Side-chain swaps in a minibinder against the Veg protein

Target, the Veg protein from the Terrabacteria group: MENEMPPANRVDLIREKLEELQGQRLRVRANMGRSRIVERTGVLVGAHPSLFIVEVEERRGRTARQSYQYVDVLTGTVELYNSDDGEKIFDFVIEE

Starting binder, 92 residues: SVKKFRKKVNKAMKEVFDAFEELLKNPSPIRKYNFLKFMRGKQFEISDFFFDEIEDDEDELEEEELKEAEELFEFFQKFIMPIIYLFDILLQ

The two are predicted to dock like this:
Amino acid sequence: MENEMPPANRVDLIREKLEELQGQRLRVRANMGRSRIVERTGVLVGAHPSLFIVEVEERRGRTARQSYQYVDVLTGTVELYNSDDGEKIFDFVIEE
Amino acid sequence: SVKKFRKKVNKAMKEVFDAFEELLKNPSPIRKYNFLKFMRGKQFEISDFFFDEIEDDEDELEEEELKEAEELFEFFQKFIMPIIYLFDILLQ
């Protein structure tokens, strides 16, 4: 049981879940390379075939749009948390 | 400066469209992934410049300069980048 991965299209599952979550506030934790971890909080405003868009909150009421790819969520390079309750949105077998 | 920001936005747009044109010549999943990663880097670069270089000093700018910078930033974020995302759909 624990040695078998479902033969699902896991990128599609991530996209489908995020399509349901449009409009929600997320905390996005992304590894930008060279040990740089960047965290942003914002609203999920778009879900496209390969990427999703977060409208990140900035100073003076301004926002910035940032894109992230679903495959990076699958690999753990990008981690997503529901900002309201702090829970991780995707609980993959990446904790190993 | 606002002139520096305008140049940076124009350069970023050209680089993104040039990279997309190269992707179209020989599309593949890895080339598409690398293009979208490159585009994300340009989004960060433009956003970081605006908030670190323009907004922090906005009280020192002429009114027309600040308006130009704000319009360029809005243009980049809300009009140009969604057009590129539309291409993501078309290349599915």

The site centres on target strand residues Arg62 to Gln69. Around them lie the target's basic loop at Arg59 and Arg60, its nonpolar Met32, a patch from His48 to Ile53, and helical Val71 and Asp72. The binder meets this surface with helices 2 and 3. All structures and binding effects described here are computed predictions, not experimental findings.

Each round alters the template, meaning the best design so far. Target residues are labelled as such; all other residues, and all swaps, belong to the binder.

1. The Glu55Ile variant, set against the starting template, is predicted to be a much stronger binder. In helix 2, Glu55 forms salt bridges with target Arg59 and Arg62. Ile55 instead rests against target Arg60 and Arg62, and both it and Asp56 gain backbone hydrogen bonds to target Arg60. A better fit against the loop may outweigh the lost charge pairing in this particular template. Ile55 is carried forward.

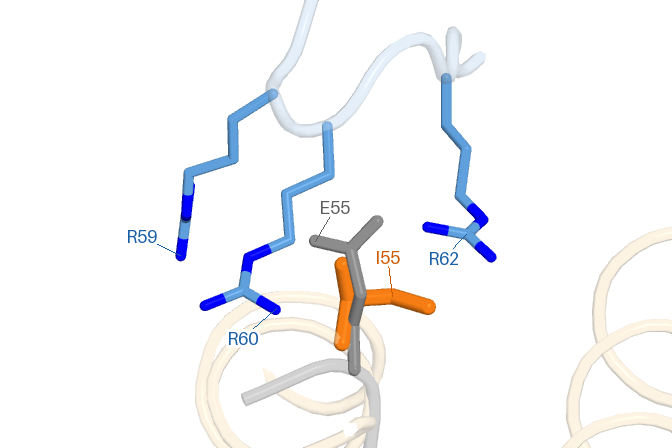
Glu55Ile with target Arg59, Arg60 and Arg62, showing the old side chain in gray, the new one in orange and target residues in blue. Here and below, any dashes link polar atoms that lie close in one sampled model; the description keeps to bonds found in a majority of the models.

2. The variant with Glu70Arg and Asp88Thr is dropped, as it is predicted to bind far worse. In helix 3, Glu70 pairs with target Arg62, while Asp88 lies against target Pro49 and hydrogen-bonds to target Ser50. The variant cannot be placed reliably. Repulsion between arginines is plausible, but cannot be separated from the change at position 88.

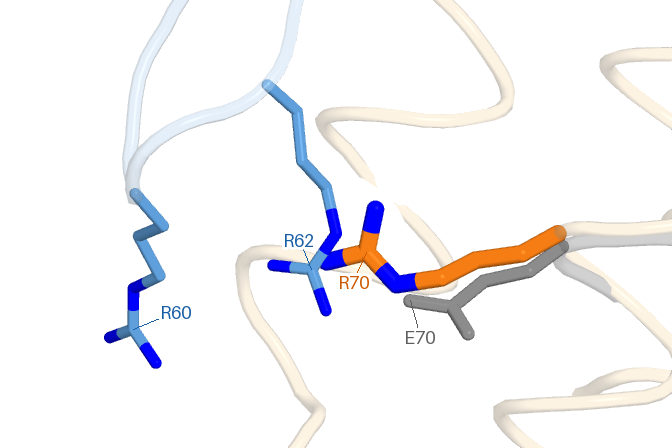
Glu70Arg laid onto the template's pose, with target Arg60 and Arg62.

3. The complex bearing Ser47Tyr and Tyr85Val is predicted to be looser than the template's, and neither swap is kept. Ser47 in helix 2 only grazes the site, whereas Tyr47 covers target Ala64 to Gln66 and hydrogen-bonds to the backbone of target Arg65. In helix 3, position 85 trades a faint touch on target Ile53 for packing against target His48. Phe51 loses contact with target Arg59, but with so much contact added, the decline has no clear explanation.

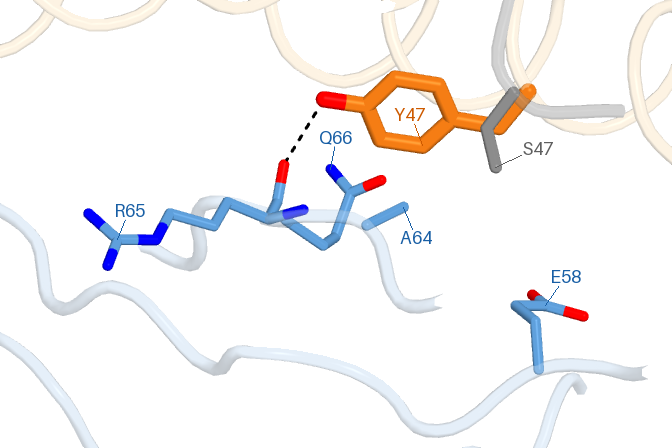
Ser47Tyr with target Glu58, Ala64, Arg65 and Gln66.

4. With Arg40Pro and Asp88Glu, affinity is estimated to be far lower than that of the template, which stands. Arg40 in helix 2 touches target Ser67 and pairs with target Asp72, and Asp88 hydrogen-bonds to target Ser50. No dependable bound arrangement emerges for the variant. Proline may distort the helix, and the longer glutamate may misplace its carboxylate.

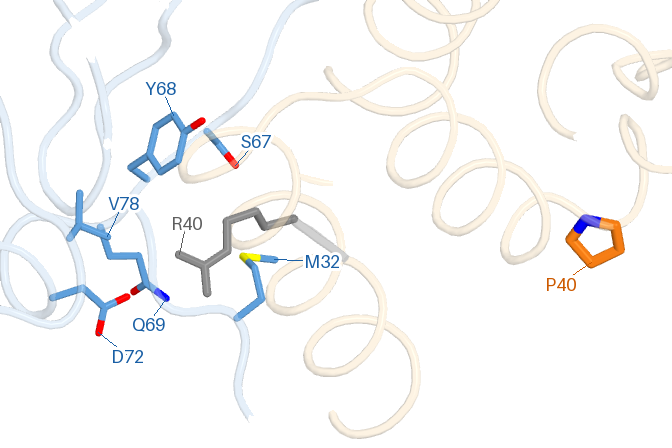
Arg40Pro laid onto the template's pose, near target Ser67, Tyr68, Gln69 and Asp72.

5. With the template as the baseline, Tyr33Asn plus Phe51Lys sharply lowers predicted affinity and is discarded. Both positions lie in helix 2, where Tyr33 contacts target Gln69, Val71 and Asp72, and Phe51 contacts target Glu58, Arg59 and Arg62. The variant's position on the target is uncertain. Losing either ring could matter, as could placing lysine among arginines.

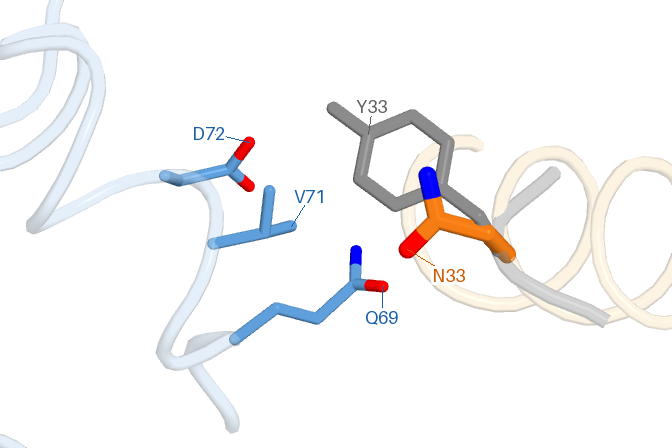
Tyr33Asn with target Gln69, Val71 and Asp72.

6. Tyr33Ser alone is modelled as a strongly affinity-reducing swap and is not kept. Tyr33 lies across target Gln69, Val71 and Asp72 and hydrogen-bonds to the glutamine and the aspartate. Ser33 makes only a hydrogen bond to target Gln69, suggesting that a hydroxyl cannot stand in for tyrosine without the reach and surface of the ring.

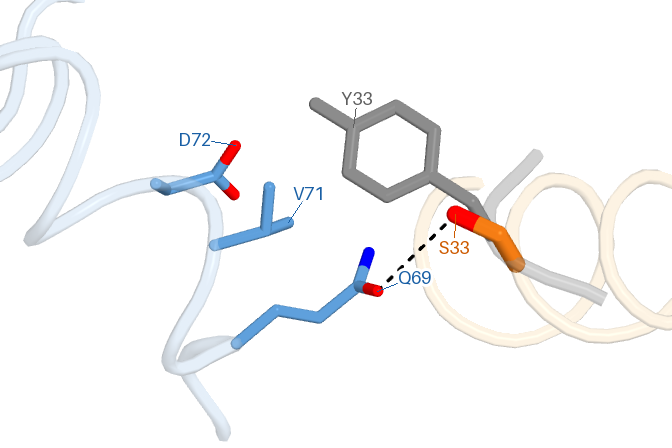
Tyr33Ser with target Gln69, Val71 and Asp72.

7. The Tyr33Ala variant, set against the template, is predicted to be a weaker binder, so tyrosine stays. Ala33 merely brushes target Gln69, and nearby Leu36 loses its contact with target Leu51. This again points to the value of the ring, although the contacts do not explain why alanine costs less than serine.

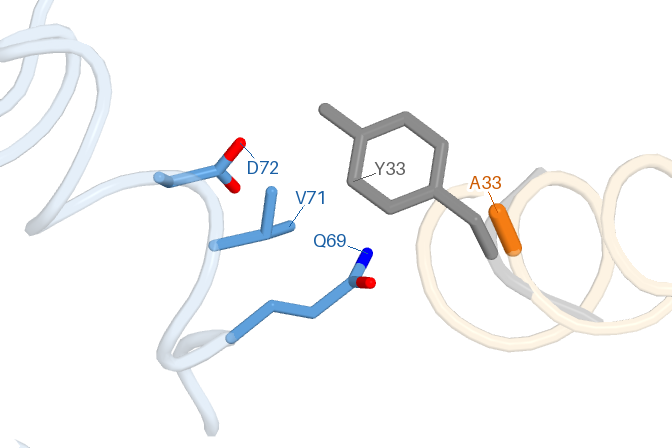
Tyr33Ala with target Gln69, Val71 and Asp72.

8. The variant with Phe44Ser and Glu58Ile is dropped, its computed binding being far worse. In helix 2, Phe44 nestles among target Met32, Arg40, Gln66 and Tyr68, and binder Glu58 forms salt bridges with target Arg60 and Arg62. The variant yields no trustworthy complex. A ring and a charge disappear together, so the loss cannot be assigned to either.

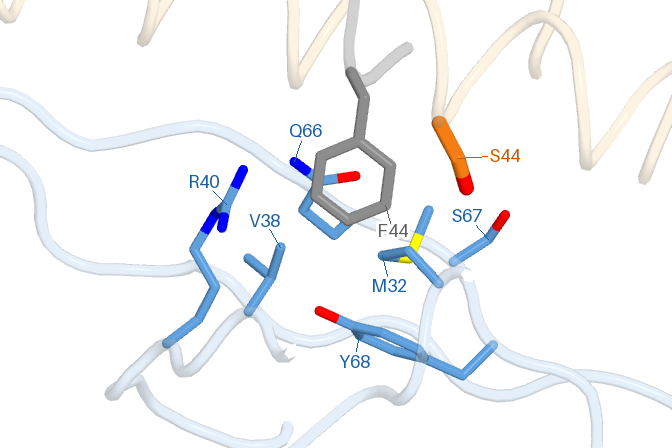
Phe44Ser with target Met32, Arg40, Gln66 and Tyr68.

9. The complex bearing Phe51Leu is expected to be much looser than the template's, and the swap is rejected. Leu51 still meets target Glu58 and Arg59 but lacks the contact Phe51 makes with target Arg62. Asp56 also loses its backbone hydrogen bond to target Arg60, and new contacts from binder Arg40 and Gln43 do not compensate. The broad, flat ring probably supports this region better than a branched chain does.

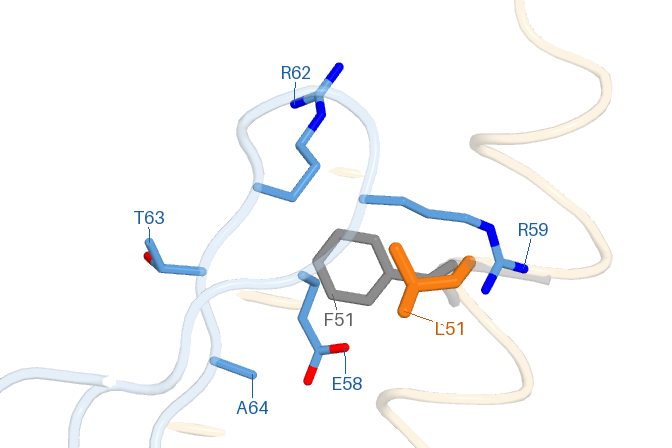
Phe51Leu with target Glu58, Arg59 and Arg62.

10. The Phe44Glu variant's affinity is estimated to be far lower than that of the template, which is retained. The swap removes the ring that sits against target Met32, Arg40, Gln66 and Tyr68, and the new contacts cannot be established. A carboxylate is probably costly to bury beside methionine and tyrosine, even with an arginine nearby.

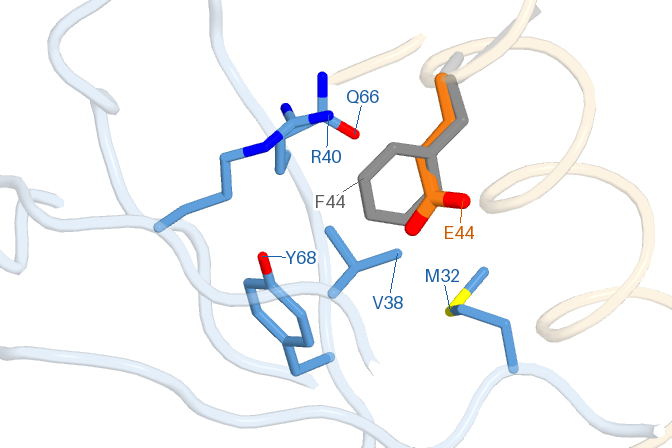
Phe44Glu laid onto the template's pose, with target Met32, Val38, Arg40, Gln66 and Tyr68.

11. Relative to the template, Ser47Glu plus Asp88Ser greatly lowers predicted affinity and is set aside. Ser47 sits at the fringe of target Glu58, Ala64 and Gln66, while Asp88 engages target Pro49 and Ser50. No clear binding mode is found for the variant. Glu47 might repel target Glu58, or Ser88 might be too short to keep the aspartate's hydrogen bonds.

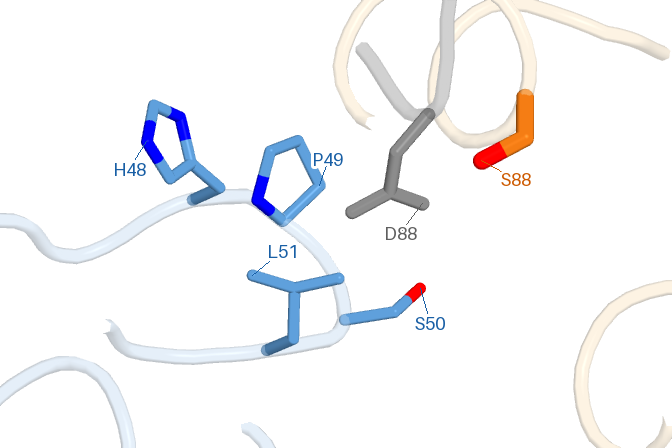
Asp88Ser laid onto the template's pose, with target His48, Pro49, Ser50 and Leu51.

12. Phe44Glu combined with Leu72Ile is computed to be a strongly affinity-reducing change and is not adopted. Leu72 in helix 3 has no lasting contact with the target, and the variant has no well-defined placement. Phe44Glu alone is enough for a large decline in round 10, and Leu72Ile offers no evident rescue.

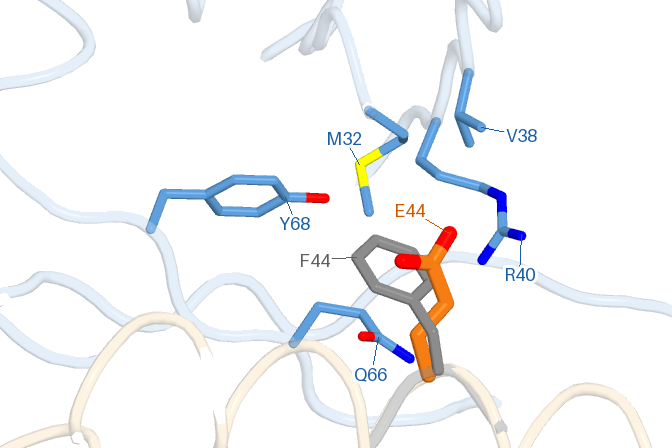
Phe44Glu from the double variant, laid onto the template's pose near target Met32, Arg40, Gln66 and Tyr68.

13. The variant with Arg40Met and Lys78Asp, set against the template, is predicted to be a stronger binder. Position 40 gives up its salt bridge to target Asp72 but extends its packing from target Ser67 to target Tyr68 and Gln69. In helix 3, Lys78 makes no sustained contact, whereas Asp78 pairs with target Arg65. Asp88 and Gln92 also gain hydrogen bonds to target His48 and Ser50, respectively. Either swap could supply the benefit, and both enter the template.

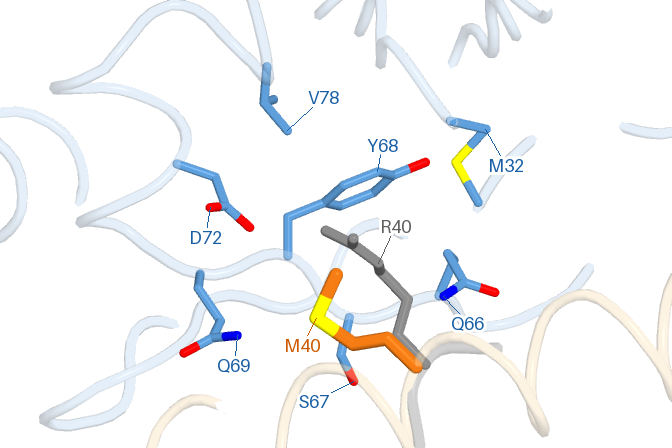
Arg40Met with target Ser67, Tyr68, Gln69 and Asp72.

14. The Phe44Leu variant shows no real gain or loss in predicted binding, and Phe44 stays. Leucine keeps the contact with target Met32 but gives up target Gln66 and Tyr68, while Asp88 loses its hydrogen bond to target His48. Taken with the serine and glutamate variants, this suggests that nonpolar bulk matters more here than aromaticity.

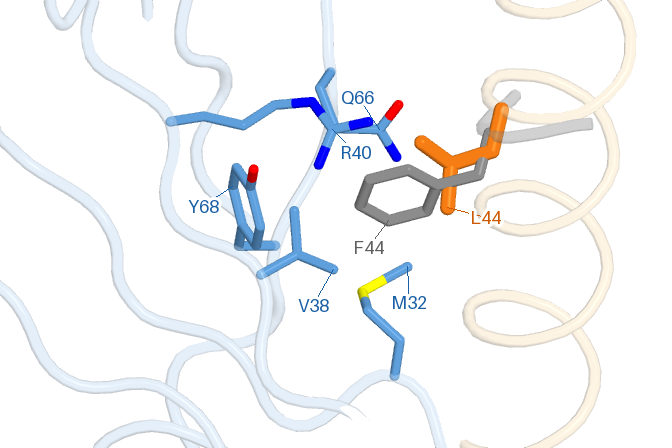
Phe44Leu with target Met32, Gln66 and Tyr68.

15. The complex bearing Ile30Leu and Asp59Glu is predicted to be about as tight as the template's, and neither swap is kept. Both lie in helix 2. Position 30 has no persistent target contact with either side chain, and either acid at position 59 pairs with target Arg60. The flexible arginine presumably accommodates the extra length.

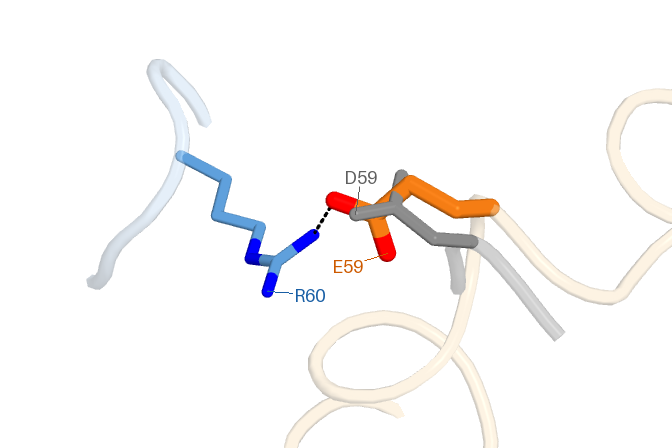
Asp59Glu with target Arg60.

16. With Met40Gln and Gly41Phe, affinity is estimated to be higher than that of the template. Gln40 replaces methionine's packing along target Ser67 to Gln69 with backbone-mediated hydrogen bonds to target Gln66 and Ser67. Next to it in helix 2, Phe41 reaches target Met32, where glycine offers no stable contact, and Lys37 gains a salt bridge to target Asp72. Hydrogen bonding, nonpolar burial or a steadier helix could each contribute, and the swaps are carried forward together.

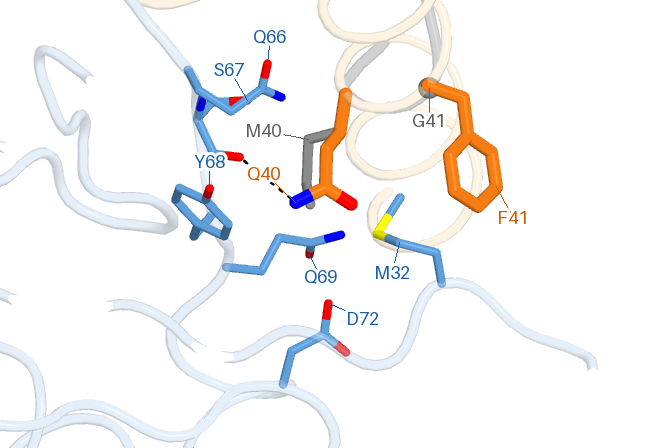
Met40Gln and Gly41Phe with target Met32, Gln66, Ser67 and Asp72.

17. With the template as the baseline, Gln43Thr plus Leu66Asp lowers modelled affinity by a large margin and is discarded. Gln43 in helix 2 hydrogen-bonds to the backbone and side chain of target Ser67, whereas the shorter Thr43 only leans on target Gln66. In helix 3, position 66 loses a glancing contact with target Arg62. New contacts appear elsewhere, but Gln40, Phe51 and Asp56 all shed interactions. The lost hydrogen bonds are a plausible cause, though Asp66 may share responsibility.

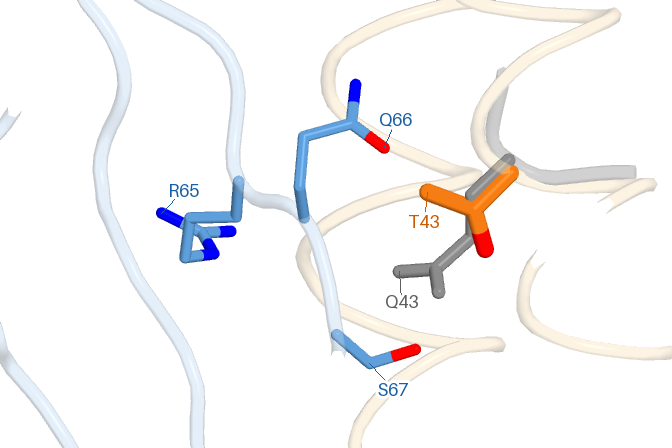
Gln43Thr with target Arg65, Gln66 and Ser67.

18. Ile55Glu, which restores the starting residue, is predicted to be roughly affinity-neutral, and Ile55 stays. Glutamate gives up packing against target Arg60 and regains salt bridges to target Arg59 and Arg62. Phe51 loses target Arg59, and Asp56 loses its backbone hydrogen bond to target Arg60. The contacts do not explain the contrast with round 1; the intervening swaps may make this position less decisive.

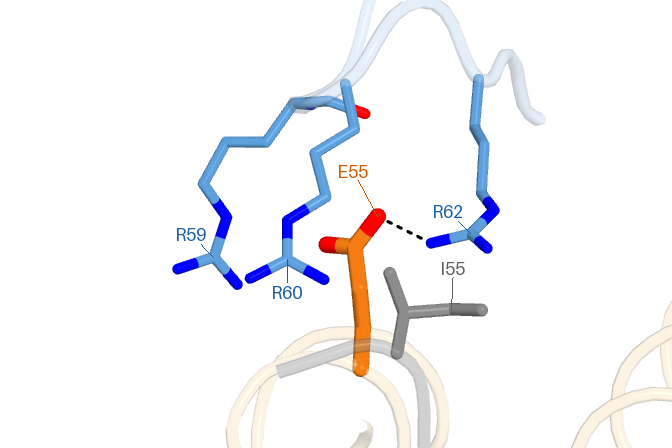
Ile55Glu with target Arg59, Arg60 and Arg62.

19. The Glu58Ser variant, set against the template, is predicted to be an essentially equivalent binder and is not adopted. Binder Glu58 forms salt bridges with target Arg60 and Arg62, whereas Ser58 only hydrogen-bonds to target Arg60. Asp59 and Glu70 also pair with these arginines in the template, which may make this charge dispensable.

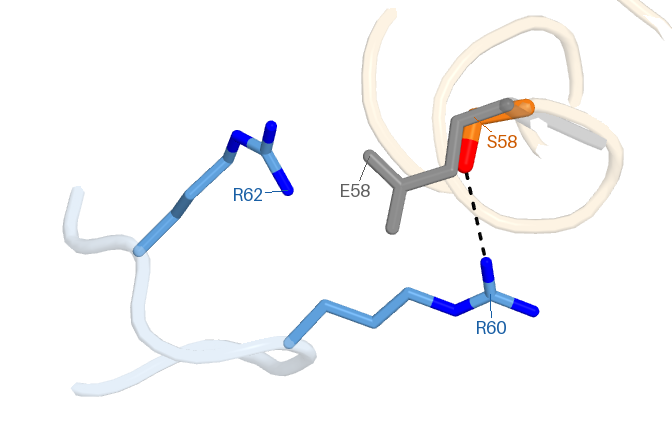
Glu58Ser with target Arg60 and Arg62.

The best design overall is the template from round 16. It differs from the start by Arg40Gln, Gly41Phe, Glu55Ile and Lys78Asp, is predicted to bind far better, and has a confidently modelled interface.

Final binder: SVKKFRKKVNKAMKEVFDAFEELLKNPSPIRKYNFLKFMQFKQFEISDFFFDEIIDDEDELEEEELKEAEELFEFFQDFIMPIIYLFDILLQ

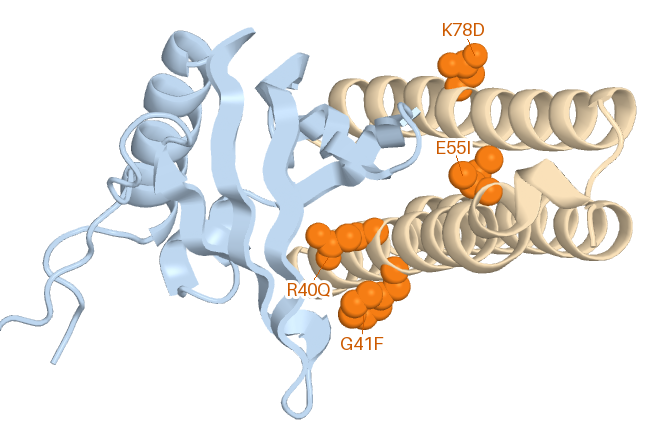
The whole final complex, with the target in pale blue, the binder in pale orange and side chains that differ from the start as orange spheres.

The predictions favor a binder with large side chains spaced along helix 2. Single swaps support tyrosine at 33, against target Gln69, Val71 and Asp72, and phenylalanine at 51, against target Glu58, Arg59 and Arg62. They also support a nonpolar residue, phenylalanine or leucine, at 44 beside target Met32. Paired swaps give less direct support to Phe41 on the same methionine, and to glutamines at 40 and 43 that hydrogen-bond to the strand at target Ser67.

Around these anchors, the favored design meets the target's arginines with acids: Asp52, Asp56, Asp59 and Glu70 face target Arg59, Arg60 and Arg62, while Glu74 and Asp78 face target Arg65. Not every salt bridge appears necessary, since position 58 tolerates serine, and isoleucine at 55 matches or far exceeds glutamate depending on the template. The predictions argue against small residues at 33, glutamate at 44 and leucine at 51. Proline at 40, arginine at 70, threonine at 43 and replacements for Asp88 also warrant caution, although each fares poorly in variants that carry another swap.